# Substitutions in a nanobody directed at a Herbaspirillum DMP19 family protein

The target is a DMP19 family protein from Herbaspirillum. Its site is a mostly helical surface with an adjoining loop, presenting both polar and hydrophobic side chains.

Target sequence: MSDVERQYWAVGCLSGEVYNGGFDQYFYNSSGATYSAAVDGLKAMGATTSLLLLQQAKQMIFGFADVPEETRARRSIQMSVESDALQQRLDELDKQFWKDPDNLAMRSEKFAISHGLVRAE

Starting nanobody: QVQLQESGGGLVQAGGSLRLSCAVSGIIVSRNLMYWYRQAPGKQRELVAIILENGATSYADSAKGRFTISRDNTKNTVYLQMDNLKPEDTAVYYCNAFAGGKEYWGQGTQVTVSS

Predicted complex (target, then binder):
């Protein structure tokens, strides 16, 4: 899978998980391993607000640490930092993401077309 | 262990400028998202500006074009340059970071803008 394919797929995973259960669920599930590719994908798509939201959620949970590739490691950290304050902050980020401030589906489709992942209309 | 200390507030005439500073210890400002918030009397605290790890910035609509968040990594300090100040900008301004499940606030610095 090329870097461009990885980025496109990672943004899809991010979007699907956040709409289903928020940023906390994104990191909790296997999708959380896509964090670095999702960051790169959001940058490449110009999805600046979505990128800011993702990076805020990452910092709130993982602080200075890299997001672990292993799902068990991510879950361990998430359980250790869980609190009402964290849940409230993450809920705020989820709601902003759900408003779709960057029109992410359109940006993701344009990205896929411009890189030959799907046919242009 | 983590300390955020704001300074630079004061009384200024409408149309004037102030630069706020947030001296930070215990965390590295270039490796964190750093925030400025403000709280006016009788109102909820509101986000004003964000600076990302990579130096990119974002602003509330009320601050765009007038306020600039920046940092000096050698001094581990975050700044808020506030230009063309309006009475509506009167508030206590807070420096903030949220990392690893913990929220860090300074004590705040008062900004008062007179007409």
């Amino acid at each position: 899978m090329s870097d461009v394919e990885r980025q496109y797929w990672a943004v899809g995973c991010l979007s699907g998980e956040v709409y289903n259960g928020g940023f906390d669920q994104y990191f909790y599930n296997s999708s959380g391993a896509t964090y670095s590719a999702a960051v790169d994908g959001l940058k490449a798509m110009g999805a600046t607000t979505s990128l800011l939201l993702l990076q805020q959620a990452k910092q709130m949970i993982f602080g200075f640490a890299d997001v672990p590739e292993e799902t068990r490691a991510r879950r361990s950290i998430q359980m250790s930092v869980e609190s009402d304050a964290l849940q409230q902050r993450l809920d705020e980020l989820d709601k902003q993401f759900w408003k779709d401030p960057d029109n992410l589906a359109m940006r993701s489709e344009k990205f896929a077309i411009s890189h030959g992942l799907v046919r242009a209309e | 262990q983590v300390q955020l200390q704001e300074s630079g507030g004061g009384l200024v005439q409408a149309g004037g400028s102030l630069r706020l500073s947030c001296a930070v210890s215990g965390i590295i400002v270039s490796r964190n998202l750093m925030y400025w918030y403000r709280q006016a009397p009788g109102k909820q605290r509101e986000l004003v500006a964000i600076i990302l790890e990579n130096g990119a910035t974002s602003y509330a609509d009320s601050a765009k074009g007038r306020f600039t968040i920046s940092r000096d990594n050698t001094k581990n300090t975050v700044y808020l340059q506030m230009d063309n100040l309006k009475p509506e900008d009167t508030a206590v301004y807070y420096c903030n970071a949220f990392a690893g499940g913990k929220e860090y606030w300074g004590q705040g610095t008062q900004v008062t803008v007179s007409s």

Residues are numbered sequentially along each chain, not by an antibody scheme. All structures and binding effects are computed estimates and would need to be confirmed by experiment.

Initially, the binder's CDR1 loop rests against target Gln56, Gln59 and Phe64, and CDR2 against target Leu52. CDR3 meets target Gln59, Met60, Ala85, Leu86 and Arg89. Each mutant is compared with the baseline, the best design up to that point.

## Phe98Asp

Predicted affinity falls with Phe98Asp. In CDR3, Phe98 lies against target Met60, Ala85, Leu86 and Arg89, whereas the mutant cannot be placed reliably. A short carboxylate probably suits this largely nonpolar patch poorly, despite the nearby arginine.

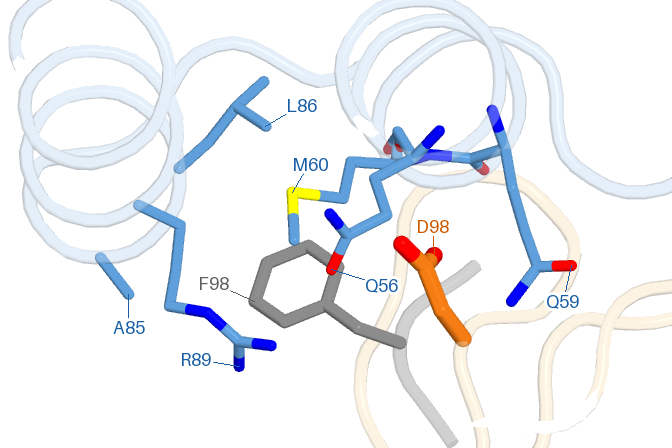
Phe98Asp overlaid on the baseline pose, with the old side chain in gray, the new in orange, and target residues including Met60, Leu86 and Arg89 in blue. In every panel, a dashed line is a polar contact in that particular model; the description keeps to bonds found in a majority of the models.

## Gly101Tyr

Gly101Tyr is computed to be unfavorable. Gly101 in CDR3 shares a main-chain hydrogen bond with target Met60. The mutant has no dependable pose, and a bulky ring may obstruct this close approach.

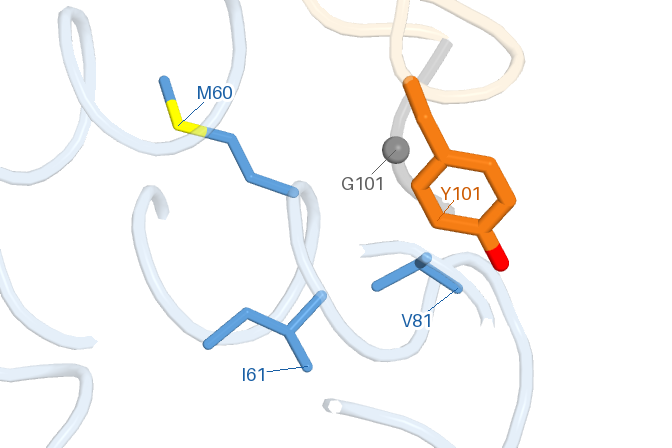
Gly101Tyr with target Met60, Ile61 and Val81.

## Gly100Ala

Predicted affinity rises sharply with Gly100Ala, which becomes the baseline. Both residues form main-chain hydrogen bonds with target Gln59 and Met60, and binder Tyr37 loses its bond to target Arg89, so the contacts do not explain the gain. Alanine may restrict CDR3 to a shape suited to backbone pairing.

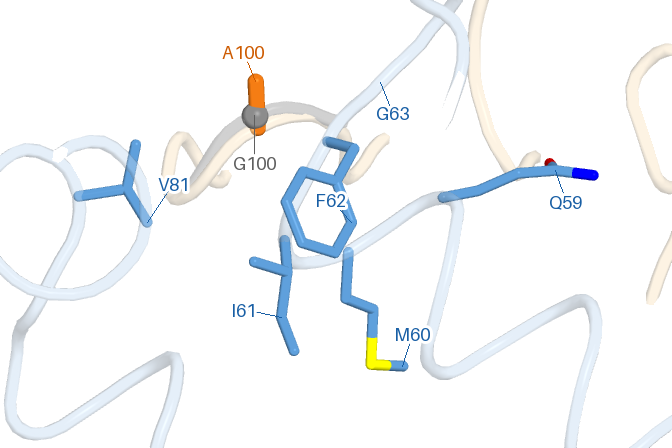
Gly100Ala with target Gln59 through Gly63 and Val81.

## Ala56Gly

Ala56Gly is predicted to be strongly deleterious. Ala56 in CDR2 only grazes target Leu52, and glycine keeps no persistent contact. So small a loss hardly accounts for the effect, and added loop flexibility may contribute.

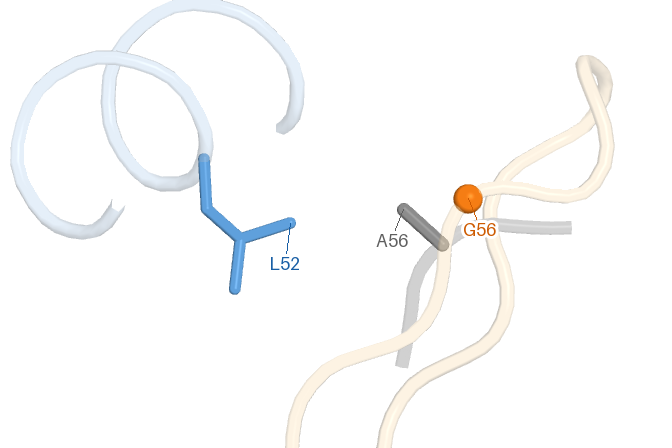
Ala56Gly with target Leu52.

## Ser58Asn + Gly101Glu

With Ser58Asn + Gly101Glu, predicted affinity falls steeply. In the baseline, binder Ser58 brushes target Leu52 and binder Gly101 bonds to the backbone of target Met60. The mutant's placement is uncertain, and the two effects cannot be separated.

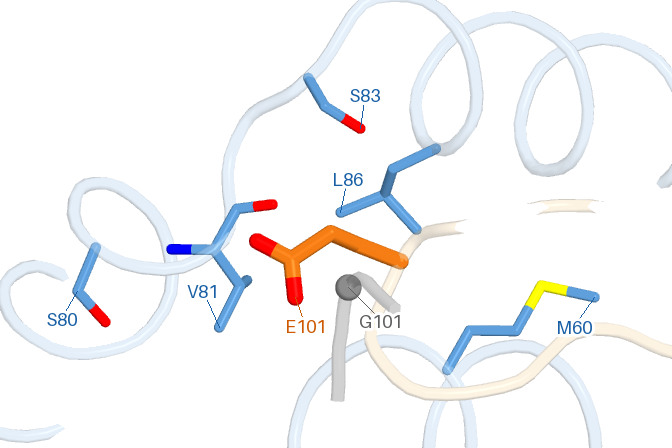
Gly101Glu with target Met60, Val81, Ser83 and Leu86.

## Glu103Asp

Glu103Asp is computed to be highly unfavorable. Either acid forms a salt bridge with target Arg89, but binder Ala100 and Gly101 lose their main-chain bonds to the target's Gln59–Met60 segment. The Gly101 backbone bonds to target Ser83 instead, and binder Tyr37 regains target Arg89. In this baseline, holding the bridge with a shorter side chain may pull CDR3 out of register.

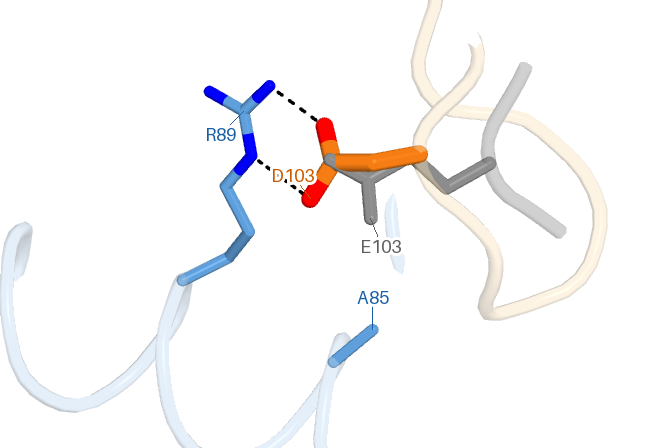
Glu103Asp with target Ala85 and Arg89.

## Phe98Arg

Predicted affinity falls markedly with Phe98Arg, and no reliable pose emerges. The ring that covered target Met60, Ala85 and Leu86 gives way to a positive charge, which is probably costly to bury and repelled by target Arg89.

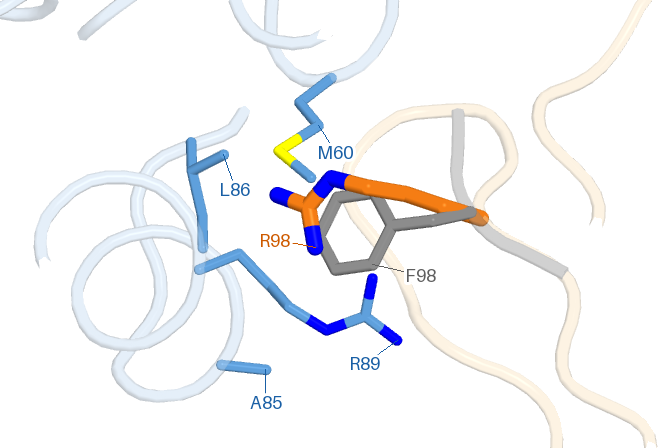
Phe98Arg overlaid on the baseline pose, with target Met60, Ala85, Leu86 and Arg89.

## Phe98Leu + Ala100Gly

Phe98Leu + Ala100Gly is predicted to be severely deleterious, and the binding geometry is unresolved. Leucine offers the patch around target Met60 less surface than phenylalanine, while glycine undoes the earlier favorable change opposite target Gln59. Because the reversion alone could explain the loss, leucine's own effect remains unknown.

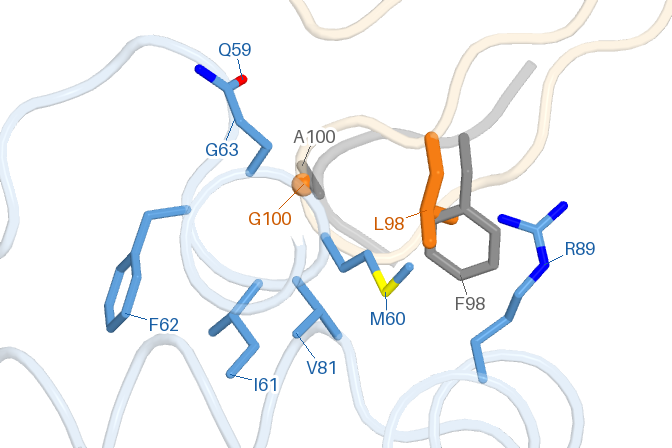
Phe98Leu + Ala100Gly with target Gln59 through Gly63, Val81 and Arg89.

## Gly101Ser

Gly101Ser causes a large fall in predicted affinity. Glycine pairs with the backbone of target Met60, but the serine mutant cannot be positioned with confidence. That even a small side chain is costly suggests that this position needs glycine's compactness or its unusual backbone angles.

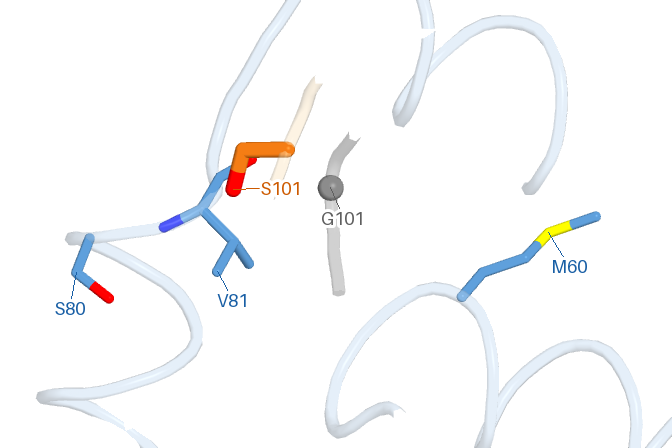
Gly101Ser overlaid on the baseline pose, with target Met60, Ser80 and Val81.

## Ala99Gly

Ala99Gly is predicted to be beneficial and is carried forward. Binder Ala99 makes marginal contact with target Gln59, Met60 and Gly63, and glycine keeps the first two. No new contact explains the gain, though glycine may let its CDR3 neighbors settle against the target backbone.

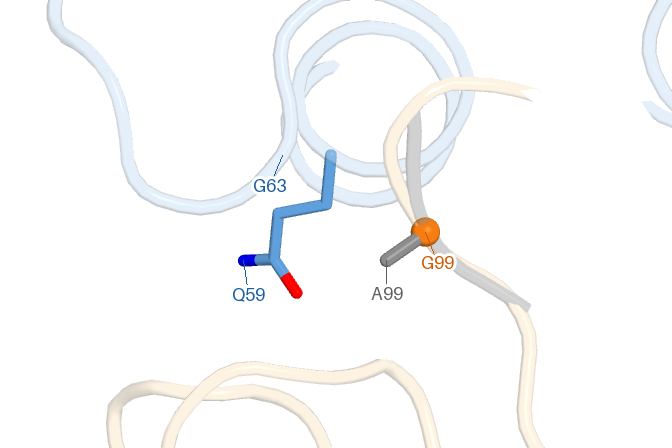
Ala99Gly with target Gln59 and Gly63.

## Glu53Asp + Ser58Val

Predicted affinity rises with Glu53Asp + Ser58Val, and both CDR2 substitutions join the baseline. Asp53 keeps glutamate's backbone hydrogen bond to target Gln59 and its packing against target Gln59 and Phe64, while adding a second bond to that glutamine. Val58 rests against target Leu52, which serine only brushed, although the binder's own Leu52 loses its packing there. The polar bond, the hydrophobic contact or both could be responsible.

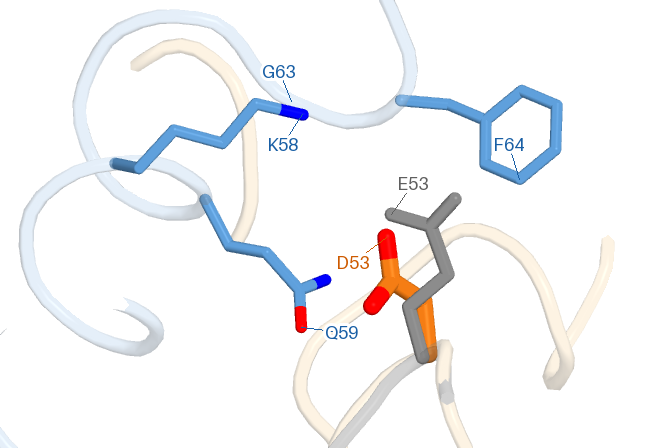
Glu53Asp with target Lys58, Gln59, Gly63 and Phe64.

## Asn32Tyr + Glu103Asp

Asn32Tyr + Glu103Asp is computed to be favorable, and both are retained. Position 32 in CDR1 only skims target Gln59 before and after, the salt bridge to target Arg89 persists, and binder Asp53 loses its packing against target Phe64. These contacts leave the gain unexplained.

Glu103Asp was highly unfavorable alone, yet here the CDR3 backbone bonds survive. Binder Gly99 may give the loop enough slack for the shorter acid, but Tyr32 or the CDR2 changes could also matter.

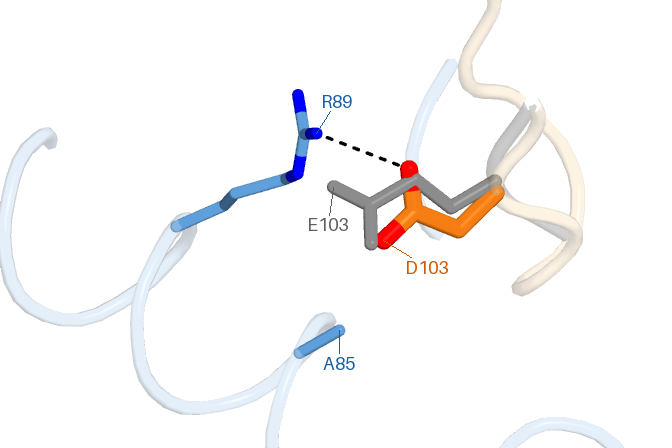
Glu103Asp in the double mutant, with target Ala85 and Arg89.

## Ile50His

Ile50His is predicted to be deleterious. In CDR2, isoleucine scarcely reaches target Gln56, whereas histidine presses against it and forms a hydrogen bond. However, binder Tyr35 loses the bond it makes to target Arg89 in the baseline. That loss, or the cost of burying a polar ring, may outweigh the new contact.

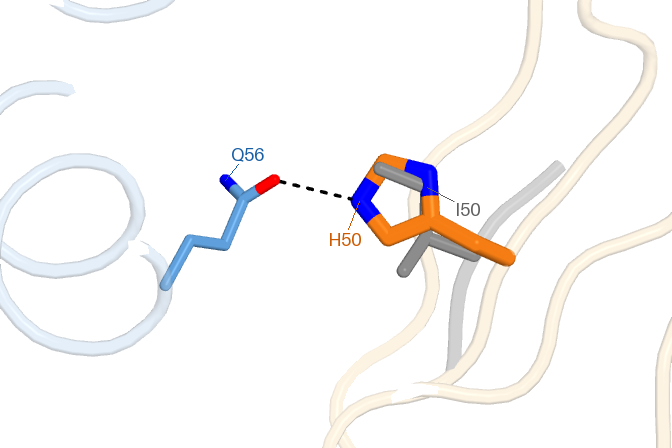
Ile50His with target Gln56.

## Gly101Thr

Predicted affinity falls sharply with Gly101Thr. Threonine leans on target Val81 but gives up the main-chain bond to target Met60. Bonds from binder Ala100 to target Gln59 and from binder Asn54 to target Gln55 also disappear. A side chain here appears to disrupt backbone pairing, consistent with the other substitutions at this position.

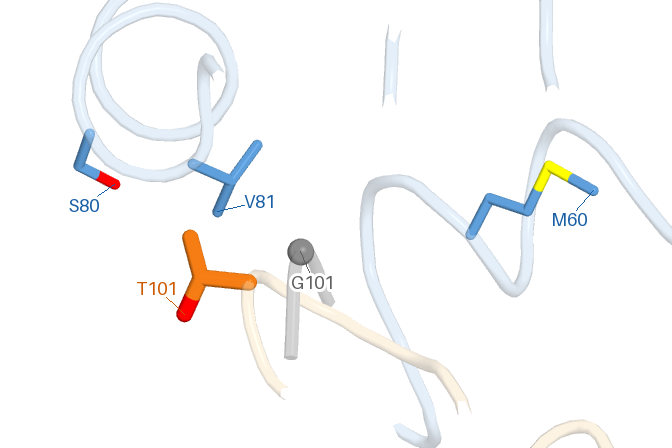
Gly101Thr with target Met60, Ser80 and Val81.

## Asp53Pro

Asp53Pro is predicted to be neutral, so the baseline keeps aspartate. Proline still sits against target Gln59 but lacks the backbone hydrogen bond, and binder Asn54 loses its bond to target Gln55. A stiffer CDR2 may offset these losses.

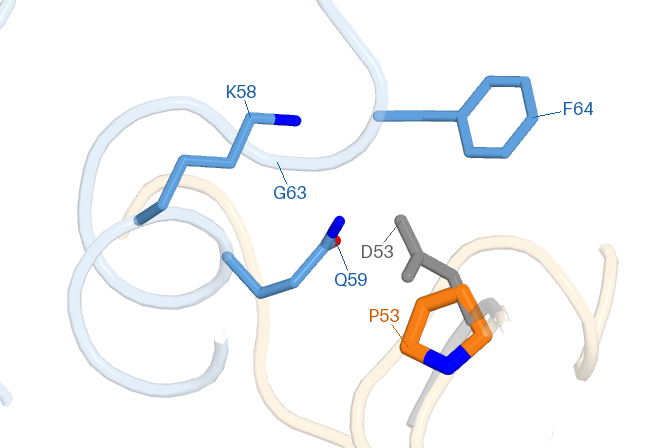
Asp53Pro with target Lys58, Gln59, Gly63 and Phe64.

## Phe98Tyr

Phe98Tyr leaves predicted affinity about the same and is not adopted. Tyrosine preserves packing against target Met60, Leu86 and Arg89, though not Ala85, and hydrogen-bonds to the backbone of target Leu86. Binder Tyr32 gains a backbone bond to target Gln59, while binder Ala100 and Gly101 lose theirs to target Gln59 and Met60, respectively. The gains and losses plausibly cancel.

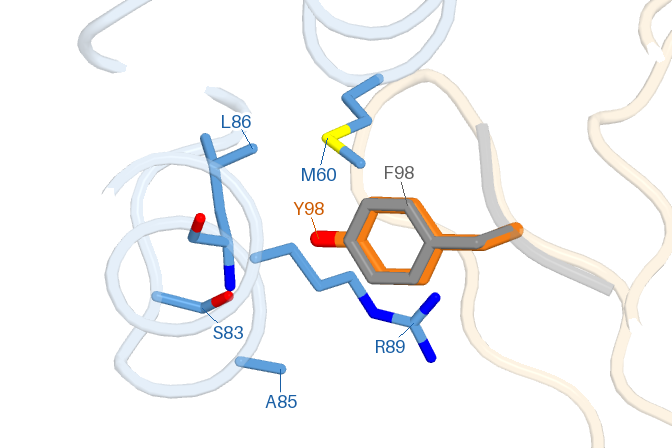
Phe98Tyr with target Met60, Ser83, Ala85, Leu86 and Arg89.

## The final design

The best design carries Asn32Tyr + Glu53Asp + Ser58Val + Ala99Gly + Gly100Ala + Glu103Asp. Its predicted affinity is far above that of the starting nanobody, and its interface is modelled with confidence.

Final sequence: QVQLQESGGGLVQAGGSLRLSCAVSGIIVSRYLMYWYRQAPGKQRELVAIILDNGATVYADSAKGRFTISRDNTKNTVYLQMDNLKPEDTAVYYCNAFGAGKDYWGQGTQVTVSS

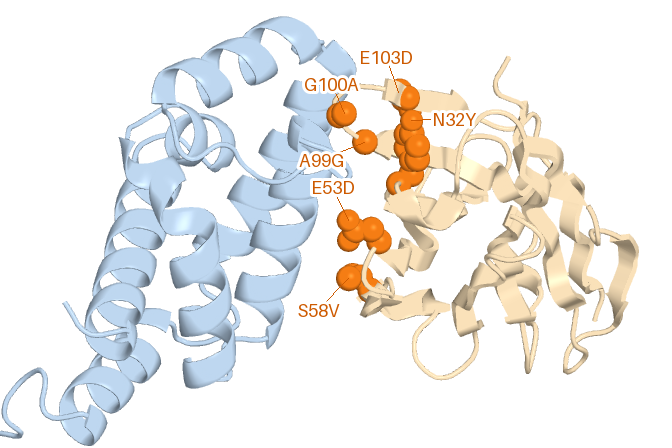
The final complex, with the target in pale blue, the binder in pale orange and substituted side chains as orange spheres.

## What the target wants from a binder

The predictions favor a CDR3 that pairs its backbone with target Gln59 and Met60, best achieved here by binder Gly99, Ala100 and Gly101. Binder position 98 suits an aromatic ring, phenylalanine or tyrosine, over target Met60, Leu86 and Arg89. An acid at binder position 103 bridges to target Arg89, with aspartate's suitability depending on the surrounding sequence.

Around this core, binder Leu33 and Leu52 lie against target Gln56 and its neighbors, binder Arg31 covers target Phe64, and binder Tyr35 and Asn96 hydrogen-bond to target Arg89. In CDR2, Asp53 and Val58 are favored as a pair, and proline is tolerated at position 53.

In the binder, the predictions argue against a charge at 98, a side chain at 101, glycine at 56 or 100, and histidine at 50. New contacts bring no predicted benefit in these mutants when they come at the expense of existing hydrogen bonds.